Fitting a nanobody to a bacterial DUF523 protein

How can a binder satisfy a surface that mixes positive charge with nonpolar patches? The site on this bacterial DUF523 domain-containing protein is mostly helical, with arginines and a lysine among alanines, leucines and a tryptophan. All structures and changes in binding described here come from a computer model's assessment of predicted interfaces, not from measurement.

Target: MLVSACLLGCRCRWDGRDKLDAALVGRIGSDAVAFCPEEAAGLGTPRPRASFQGGDGEAVWSGKARVLDEHGRDVTRDFKRGAARALAAALGAGLTSAVLKEGSPSCGTGWVEVEGVRVGGVGVTAALFARAGLMTAPA

Starting nanobody: EVQLVESGGGLVQTGGSLRLSCTASGSITSFLLIGWYRQVPGTQYELVAGIDIVDDELYEDSVKGRFTISRDNAKNTLYLQMNSLKPEDTGMYYCAGVFIEIPSASWGQGTQVTVSS

The predicted pose of the binder on its target:
Amino acid sequence: MLVSACLLGCRCRWDGRDKLDAALVGRIGSDAVAFCPEEAAGLGTPRPRASFQGGDGEAVWSGKARVLDEHGRDVTRDFKRGAARALAAALGAGLTSAVLKEGSPSCGTGWVEVEGVRVGGVGVTAALFARAGLMTAPA
Amino acid sequence: EVQLVESGGGLVQTGGSLRLSCTASGSITSFLLIGWYRQVPGTQYELVAGIDIVDDELYEDSVKGRFTISRDNAKNTLYLQMNSLKPEDTGMYYCAGVFIEIPSASWGQGTQVTVSS
């Protein structure tokens, strides 16, 4: 299964921290494939915080929304590139499922922030994975 | 189910060019994202170049300015023009797409690109 890298202790979040989930690590053991779509996109760590404008990750893939960082830079294409690399890694490893960091503009599976407000929706990577038929779960 | 068939790979000298083609066995107007991937060491695939349904082009940094993706929707064909080829571009190149209405990915069989020194 593909797992958001920060859940496995990688310090790749926008603020340079992790979100280690020790119970998840114990359950999966060595079968996890760690991936950070935002670092894979070349955005760096640490990096300015990113959020949606106009809609969630599904709206991004429909051309109706974008991802801005806190300095106003449009990072939509970077997020799309990171999502595509994550999908390629999952499919290349024969994976059919992913555990994704909840609330992330890349990986959120139940909610994201749009224009500063938490709404029901999905991140850019989670949206692409659902379209590719991968089962996704939050963490 | 959409089938993808690649062609255009081969052996070329450093500095040369190749054009890859990927023909779909049905309409490709419903792809959310279609692109070219290559296998990298460590059993992962990297997106070399992609184009989405709103015509945004995505490129791996190492190929920007040398590779150009394009799509001919009337012919259900995706192209990758590869210029200024380097030995590190050697690999198996796959066409792959994600359908917007059928949540599945389609992969081609791959075409080999070999760049000699």
């Amino acid at each position: 299964m593909l797992v958001s890298a920060c859940l496995l202790g990688c310090r790749c979040r926008w603020d340079g921290r992790d979100k280690l989930d020790a119970a998840l690590v114990g359950r999966i053991g060595s079968d996890a494939v760690a991936f950070c779509p935002e670092e894979a996109a070349g955005l760096g760590t640490p990096r300015p915080r990113a959020s949606f404008q106009g809609g969630d990750g599904e709206a991004v893939w429909s051309g109706k929304a974008r991802v801005l960082d806190e300095h106003g830079r449009d990072v939509t294409r970077d997020f799309k590139r990171g999502a595509a690399r994550a999908l390629a890694a999952a499919l290349g490893a024969g994976l059919t499922s992913a555990v994704l960091k909840e609330g992330s503009p890349s990986c959120g599976t139940g909610w994201v922030e749009v224009e500063g407000v938490r709404v029901g929706g999905v991140g850019v990577t989670a949206a692409l994975f659902a379209r590719a038929g991968l089962m996704t779960a939050p963490a | 189910e959409v089938q993808l068939v690649e062609s255009g790979g081969g052996l070329v000298q450093t500095g040369g060019s190749l054009r890859l083609s990927c023909t779909a066995s049905g309409s490709i107007t419903s792809f959310l994202l279609i692109g070219w991937y290559r296998q990298v060491p460590g059993t992962q695939y990297e997106l070399v170049a992609g184009i989405d349904i709103v015509d945004d082009e995505l490129y791996e940094d190492s190929v920007k300015g040398r590779f150009t993706i394009s799509r001919d929707n009337a012919k259900n064909t995706l192209y990758l023009q590869m210029n200024s080829l380097k030995p590190e571009d050697t690999g198996m190149y796959y066409c792959a797409g994600v359908f917007i209405e059928i949540p599945s990915a389609s992969w081609g069989q791959g075409t080999q690109v070999t760049v000699s020194s």

Numbering is sequential along each chain, not by antibody convention. Each trial alters the parent sequence, the best design so far, and is compared with it.

Trial 1. What does serine in place of Leu58, in the binder's CDR2, do?

Result: It is predicted to be damaging. Leucine rests against target Arg77 and Lys80, whose long stems offer nonpolar surface. Serine is probably too short and polar to cover them, though the variant's pose is too uncertain to assign contacts.

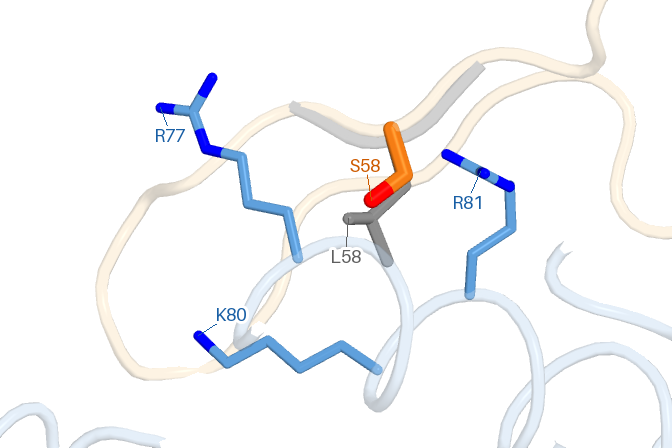
Serine in place of Leu58, overlaid on the parent's pose near Arg77, Lys80 and Arg81, with the old side chain gray, the new orange and target residues blue. Here and below, any dashes link polar atoms that lie close in one sampled model; the description keeps to bonds found in a majority of the models.

Trial 2. How does glycine in place of CDR2's Val54 fare?

Result: It is computed to be favorable and is carried forward. Valine lies against target Gly63, while glycine makes no lasting contact. Elsewhere, binder Tyr59 and Asp61 engage target Arg81, and Leu33 replaces Leu32 against target Leu128. A more flexible loop may let the binder settle differently.

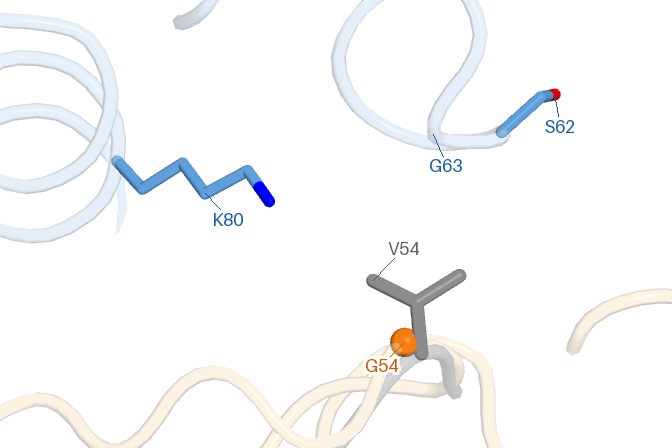
Glycine in place of Val54, near target Ser62, Gly63 and Lys80.

Trial 3. What follows from glutamine in place of Asp52 in CDR2?

Result: The variant is inferior by the score. Both residues touch target Trp61, and glutamine adds a hydrogen bond to its backbone. However, the salt bridge to target Lys80 becomes a neutral hydrogen bond, suggesting that the charge matters.

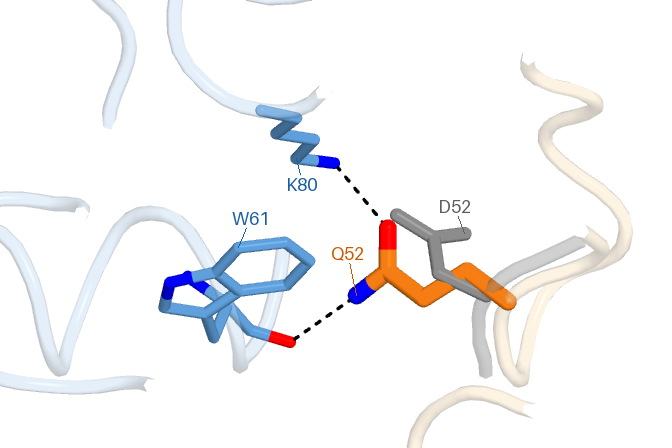
Glutamine in place of Asp52, with target Trp61 and Lys80.

Trial 4. How does asparagine in place of Pro103 in CDR3 compare?

Result: It is predicted to stabilize the complex and joins the parent sequence. Asparagine keeps the backbone hydrogen bond to target Gly133 and adds a hydrogen bond to Arg131, plausibly the source of the gain. Binder Gly54 also bonds to the backbone of target Trp61, although Ile100 loses its backbone bond to Arg131.

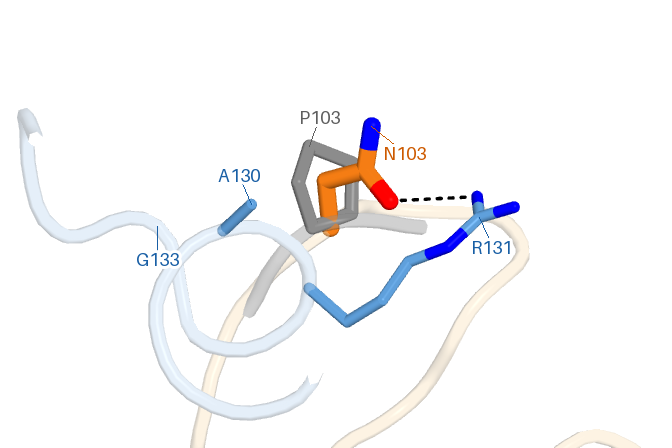
Asparagine in place of Pro103, beside target Ala130, Arg131 and Gly133.

Trial 5. What happens in CDR3 with leucine in place of Phe99 and glutamate in place of Asn103?

Result: The pair is predicted to be severely damaging. Position 99 only grazes target Arg131 either way. Glutamate leans on Arg131 without forming a salt bridge, and asparagine's hydrogen bonds to Arg131 and Gly133 vanish. Neither substitution can be blamed individually.

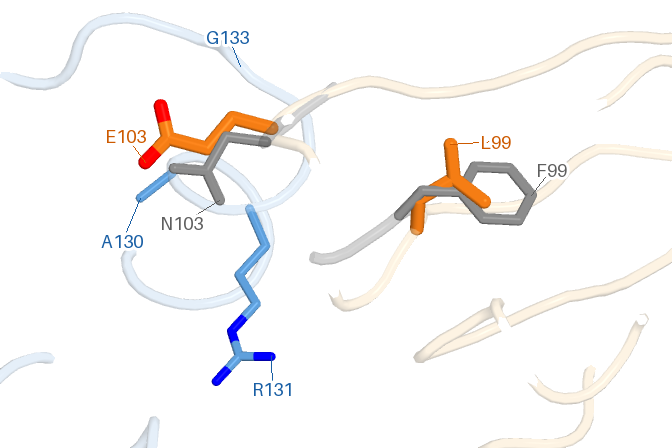
Leucine in place of Phe99 and glutamate in place of Asn103, near target Ala130, Arg131 and Gly133.

Trial 6. What is the effect of threonine in place of CDR3's Ile100?

Result: It is computed to be unfavorable. Isoleucine sits against target Arg131, which the smaller, more polar threonine hardly reaches. Lost nonpolar contact is a likely cause, and binder Gly54's bond to target Trp61 also disappears.

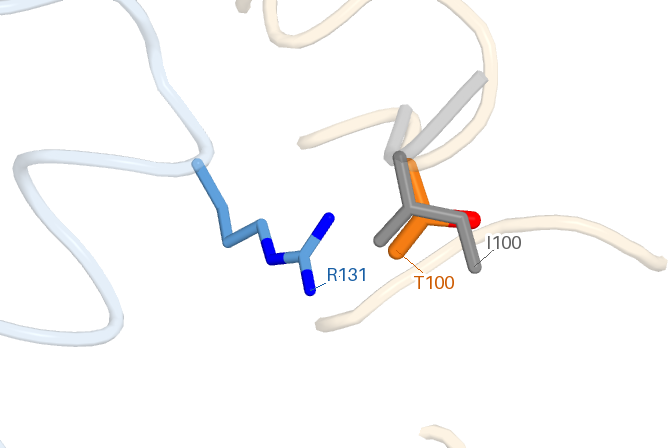
Threonine in place of Ile100, beside target Arg131.

Trial 7. What does glycine in place of Asp52 do to CDR2?

Result: It is predicted to destabilize the complex greatly. Both the salt bridge to target Lys80 and the contact with Trp61 go, as do backbone bonds from binder Gly54 and Asn103. Glutamine retains some contact and costs less, so both charge and shape seem to count.

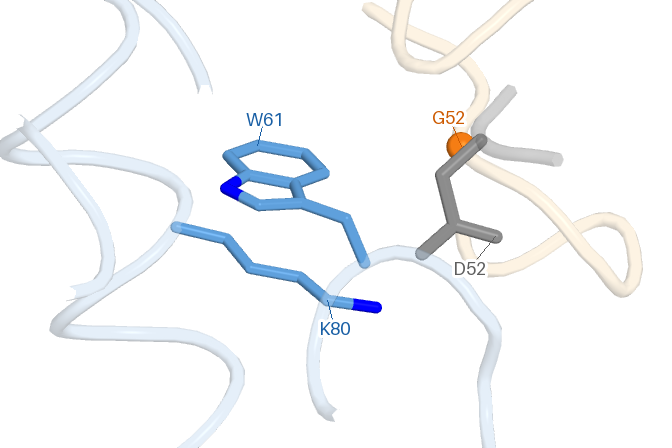
Glycine in place of Asp52, with target Trp61 and Lys80.

Trial 8. How do tyrosine in place of Leu58 in CDR2 and valine in place of Ala105 in CDR3 fare?

Result: The variant is far inferior by the score. Tyrosine lies on target Lys80 and Arg81, leaving Arg77. Valine keeps touching target Ala132 and reaches Leu91, but loses the backbone bond to Ala132. Binder Leu33 and Asp52 leave target Trp61, so added bulk at either position may displace the binder.

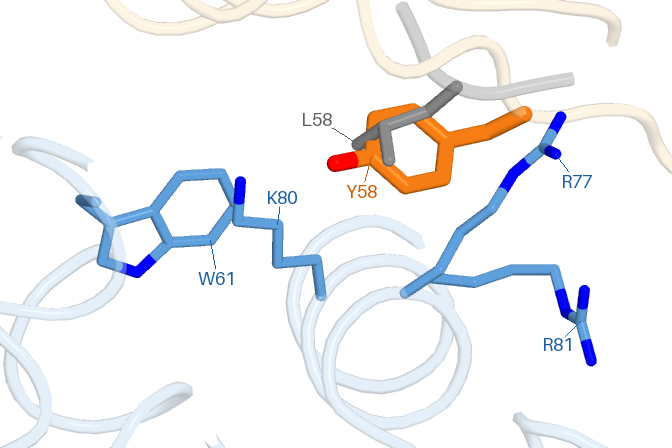
Tyrosine in place of Leu58, near target Trp61, Arg77, Lys80 and Arg81.

Trial 9. What comes of tyrosine in place of Ile100 and tryptophan in place of Asn103, both in CDR3?

Result: Together they are computed to be highly unfavorable. Position 100 trades its packing on target Arg131 for a backbone hydrogen bond. Tryptophan covers target Ala130 and Arg131 but makes neither of asparagine's hydrogen bonds. The rings apparently fail to replace what is lost, though their separate effects are unknown.

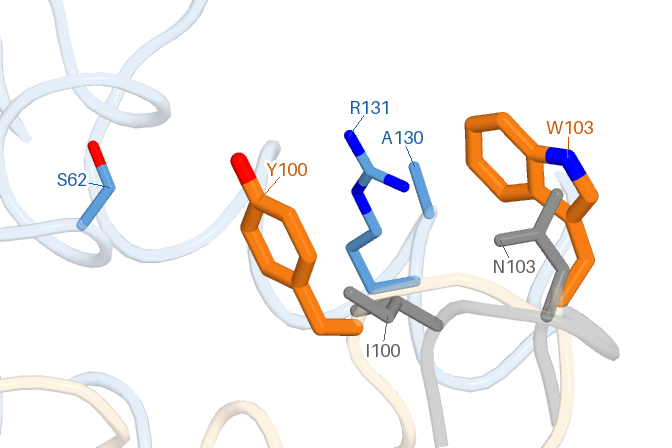
Tyrosine in place of Ile100 and tryptophan in place of Asn103, near target Ser62, Ala130 and Arg131.

Trial 10. How does methionine in place of Leu33 in CDR1 compare?

Result: It is predicted to be very damaging. Leucine spans target Trp61 and Leu128, whereas methionine keeps only Trp61, and backbone bonds from binder Gly54 and Asn103 are lost. Both side chains are nonpolar, so leucine's branched shape probably matters.

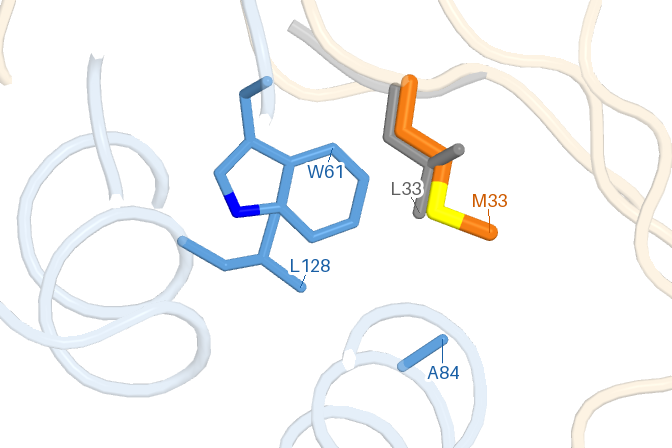
Methionine in place of Leu33, with target Trp61, Ala84 and Leu128.

Trial 11. What do lysine in place of Asn103 and isoleucine in place of Ser104 do in CDR3?

Result: They are predicted to destabilize the complex sharply. Asparagine's hydrogen bonds and serine's backbone bond to target Arg131 give way to glancing contacts. Lysine may be repelled by the arginine, but isoleucine could contribute too.

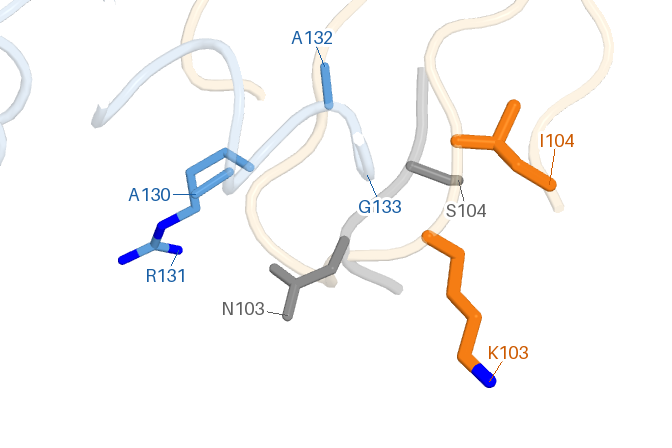
Lysine in place of Asn103 and isoleucine in place of Ser104, near target Ala130, Arg131, Ala132 and Gly133.

Trial 12. What about tyrosine in place of Asn103?

Result: It is much inferior by the score. Like tryptophan, tyrosine lies over target Ala130 and Arg131 without the hydrogen bonds to Arg131 and Gly133. This single substitution suggests that a large ring cannot stand in for those bonds.

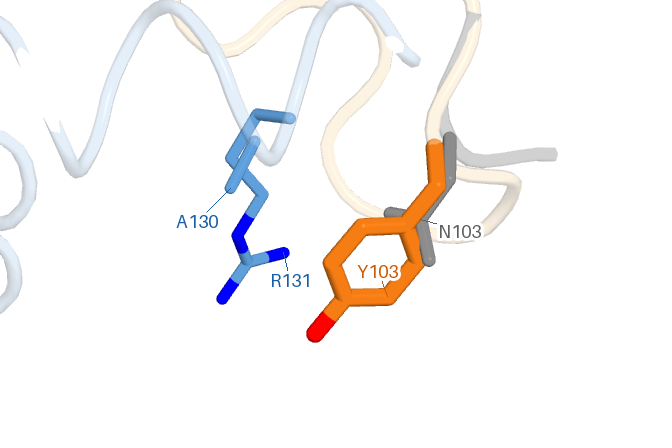
Tyrosine in place of Asn103, beside target Ala130 and Arg131.

Trial 13. How does CDR2 respond to alanine in place of Ile53 and phenylalanine in place of Tyr59?

Result: The pair is predicted to be advantageous, and both are kept. Isoleucine only brushes target Trp61 and Ser62, while alanine forms a backbone hydrogen bond with Trp61. Either ring at 59 just skims target Arg81. Less bulk at 53 may let the backbones approach, but neither substitution is tested alone.

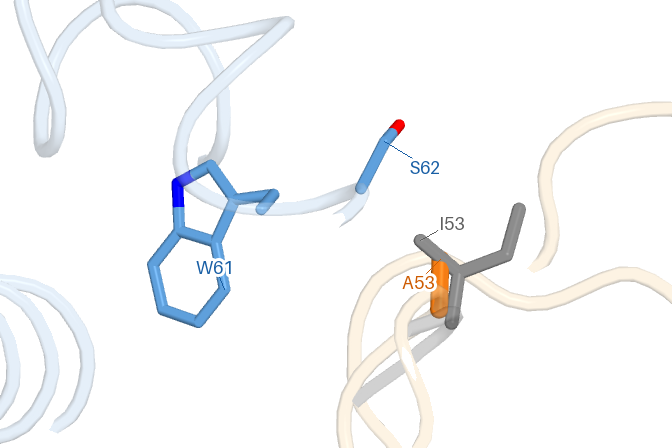
Alanine in place of Ile53, near target Trp61 and Ser62.

Trial 14. What happens with proline back in place of Asn103?

Result: It is computed to be unfavorable. Proline touches the target only lightly, losing the hydrogen bonds to Arg131 and Gly133, and binder Ala53 loses its bond to target Trp61. This supports the earlier preference for asparagine.

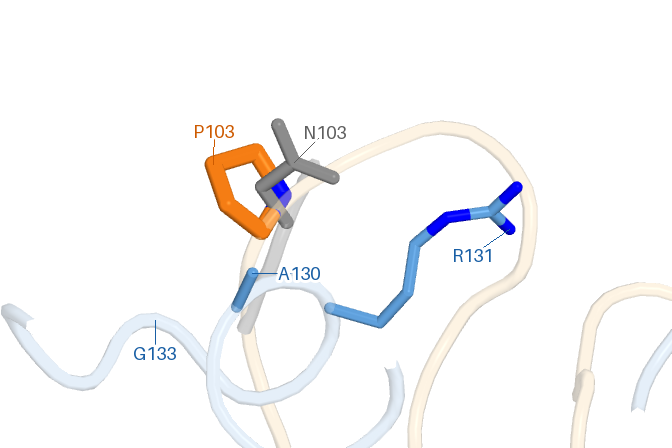
Proline in place of Asn103, beside target Ala130, Arg131 and Gly133.

Trial 15. What follows from lysine in place of Gly54 and isoleucine in place of Phe59 in CDR2?

Result: The variant is inferior by the score. Lysine rests on target Ser62 and Gly63, and isoleucine's backbone bonds to Arg77. However, positions 53 and 54 lose their bonds to target Trp61, and binder Asp56 loses its salt bridges to Arg77 and Lys80. Either substitution may unsettle the loop.

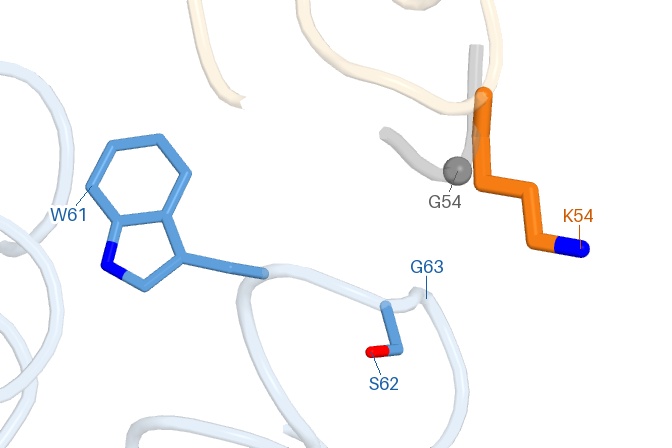
Lysine in place of Gly54, near target Trp61, Ser62 and Gly63.

The best design overall is that of trial 13, carrying Ala53, Gly54, Phe59 and Asn103. It is far superior to the start by the score, and its interface is predicted with confidence.

Final nanobody: EVQLVESGGGLVQTGGSLRLSCTASGSITSFLLIGWYRQVPGTQYELVAGIDAGDDELFEDSVKGRFTISRDNAKNTLYLQMNSLKPEDTGMYYCAGVFIEINSASWGQGTQVTVSS

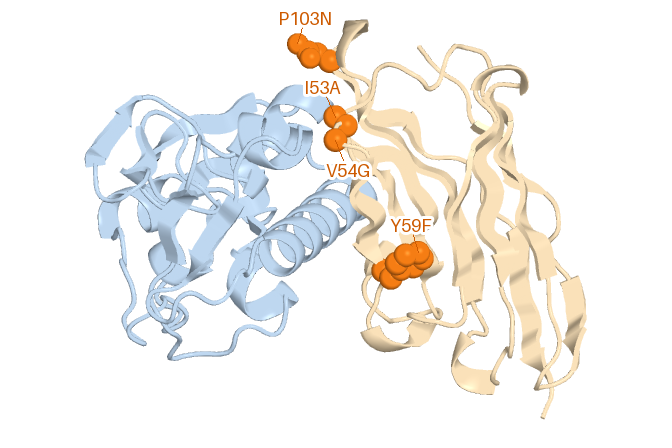
The whole final complex, with the target pale blue, the binder pale orange and side chains that differ from the start as orange spheres.

What does this target want? In CDR2, the predictions favor aspartates at 52 and 56 facing target Lys80 and Arg77, leucine at 58 along those residues' stems, and small residues at 53 and 54, where the backbone meets target Trp61. In CDR1, they favor leucines at 32 and 33 over target Trp61 and Leu128.

In CDR3, they favor nonpolar Val98 and Ile100 near target Arg131, with Asn103, Ser104 and Ala105 hydrogen bonding along the target's Arg131 to Gly133 stretch. The framework, never varied, sets Tyr37, Tyr45, Leu47 and Trp107 against the helix bearing target Ala84 and Ala88, and pairs Glu46 and Glu60 with target Arg85.

The predictions argue against removing the charge at 52, putting small polar residues at 58 or 100, or swapping Leu33 for methionine. At 103, they disfavor proline and tyrosine, while tryptophan and charged residues are suspect on the evidence of paired substitutions only.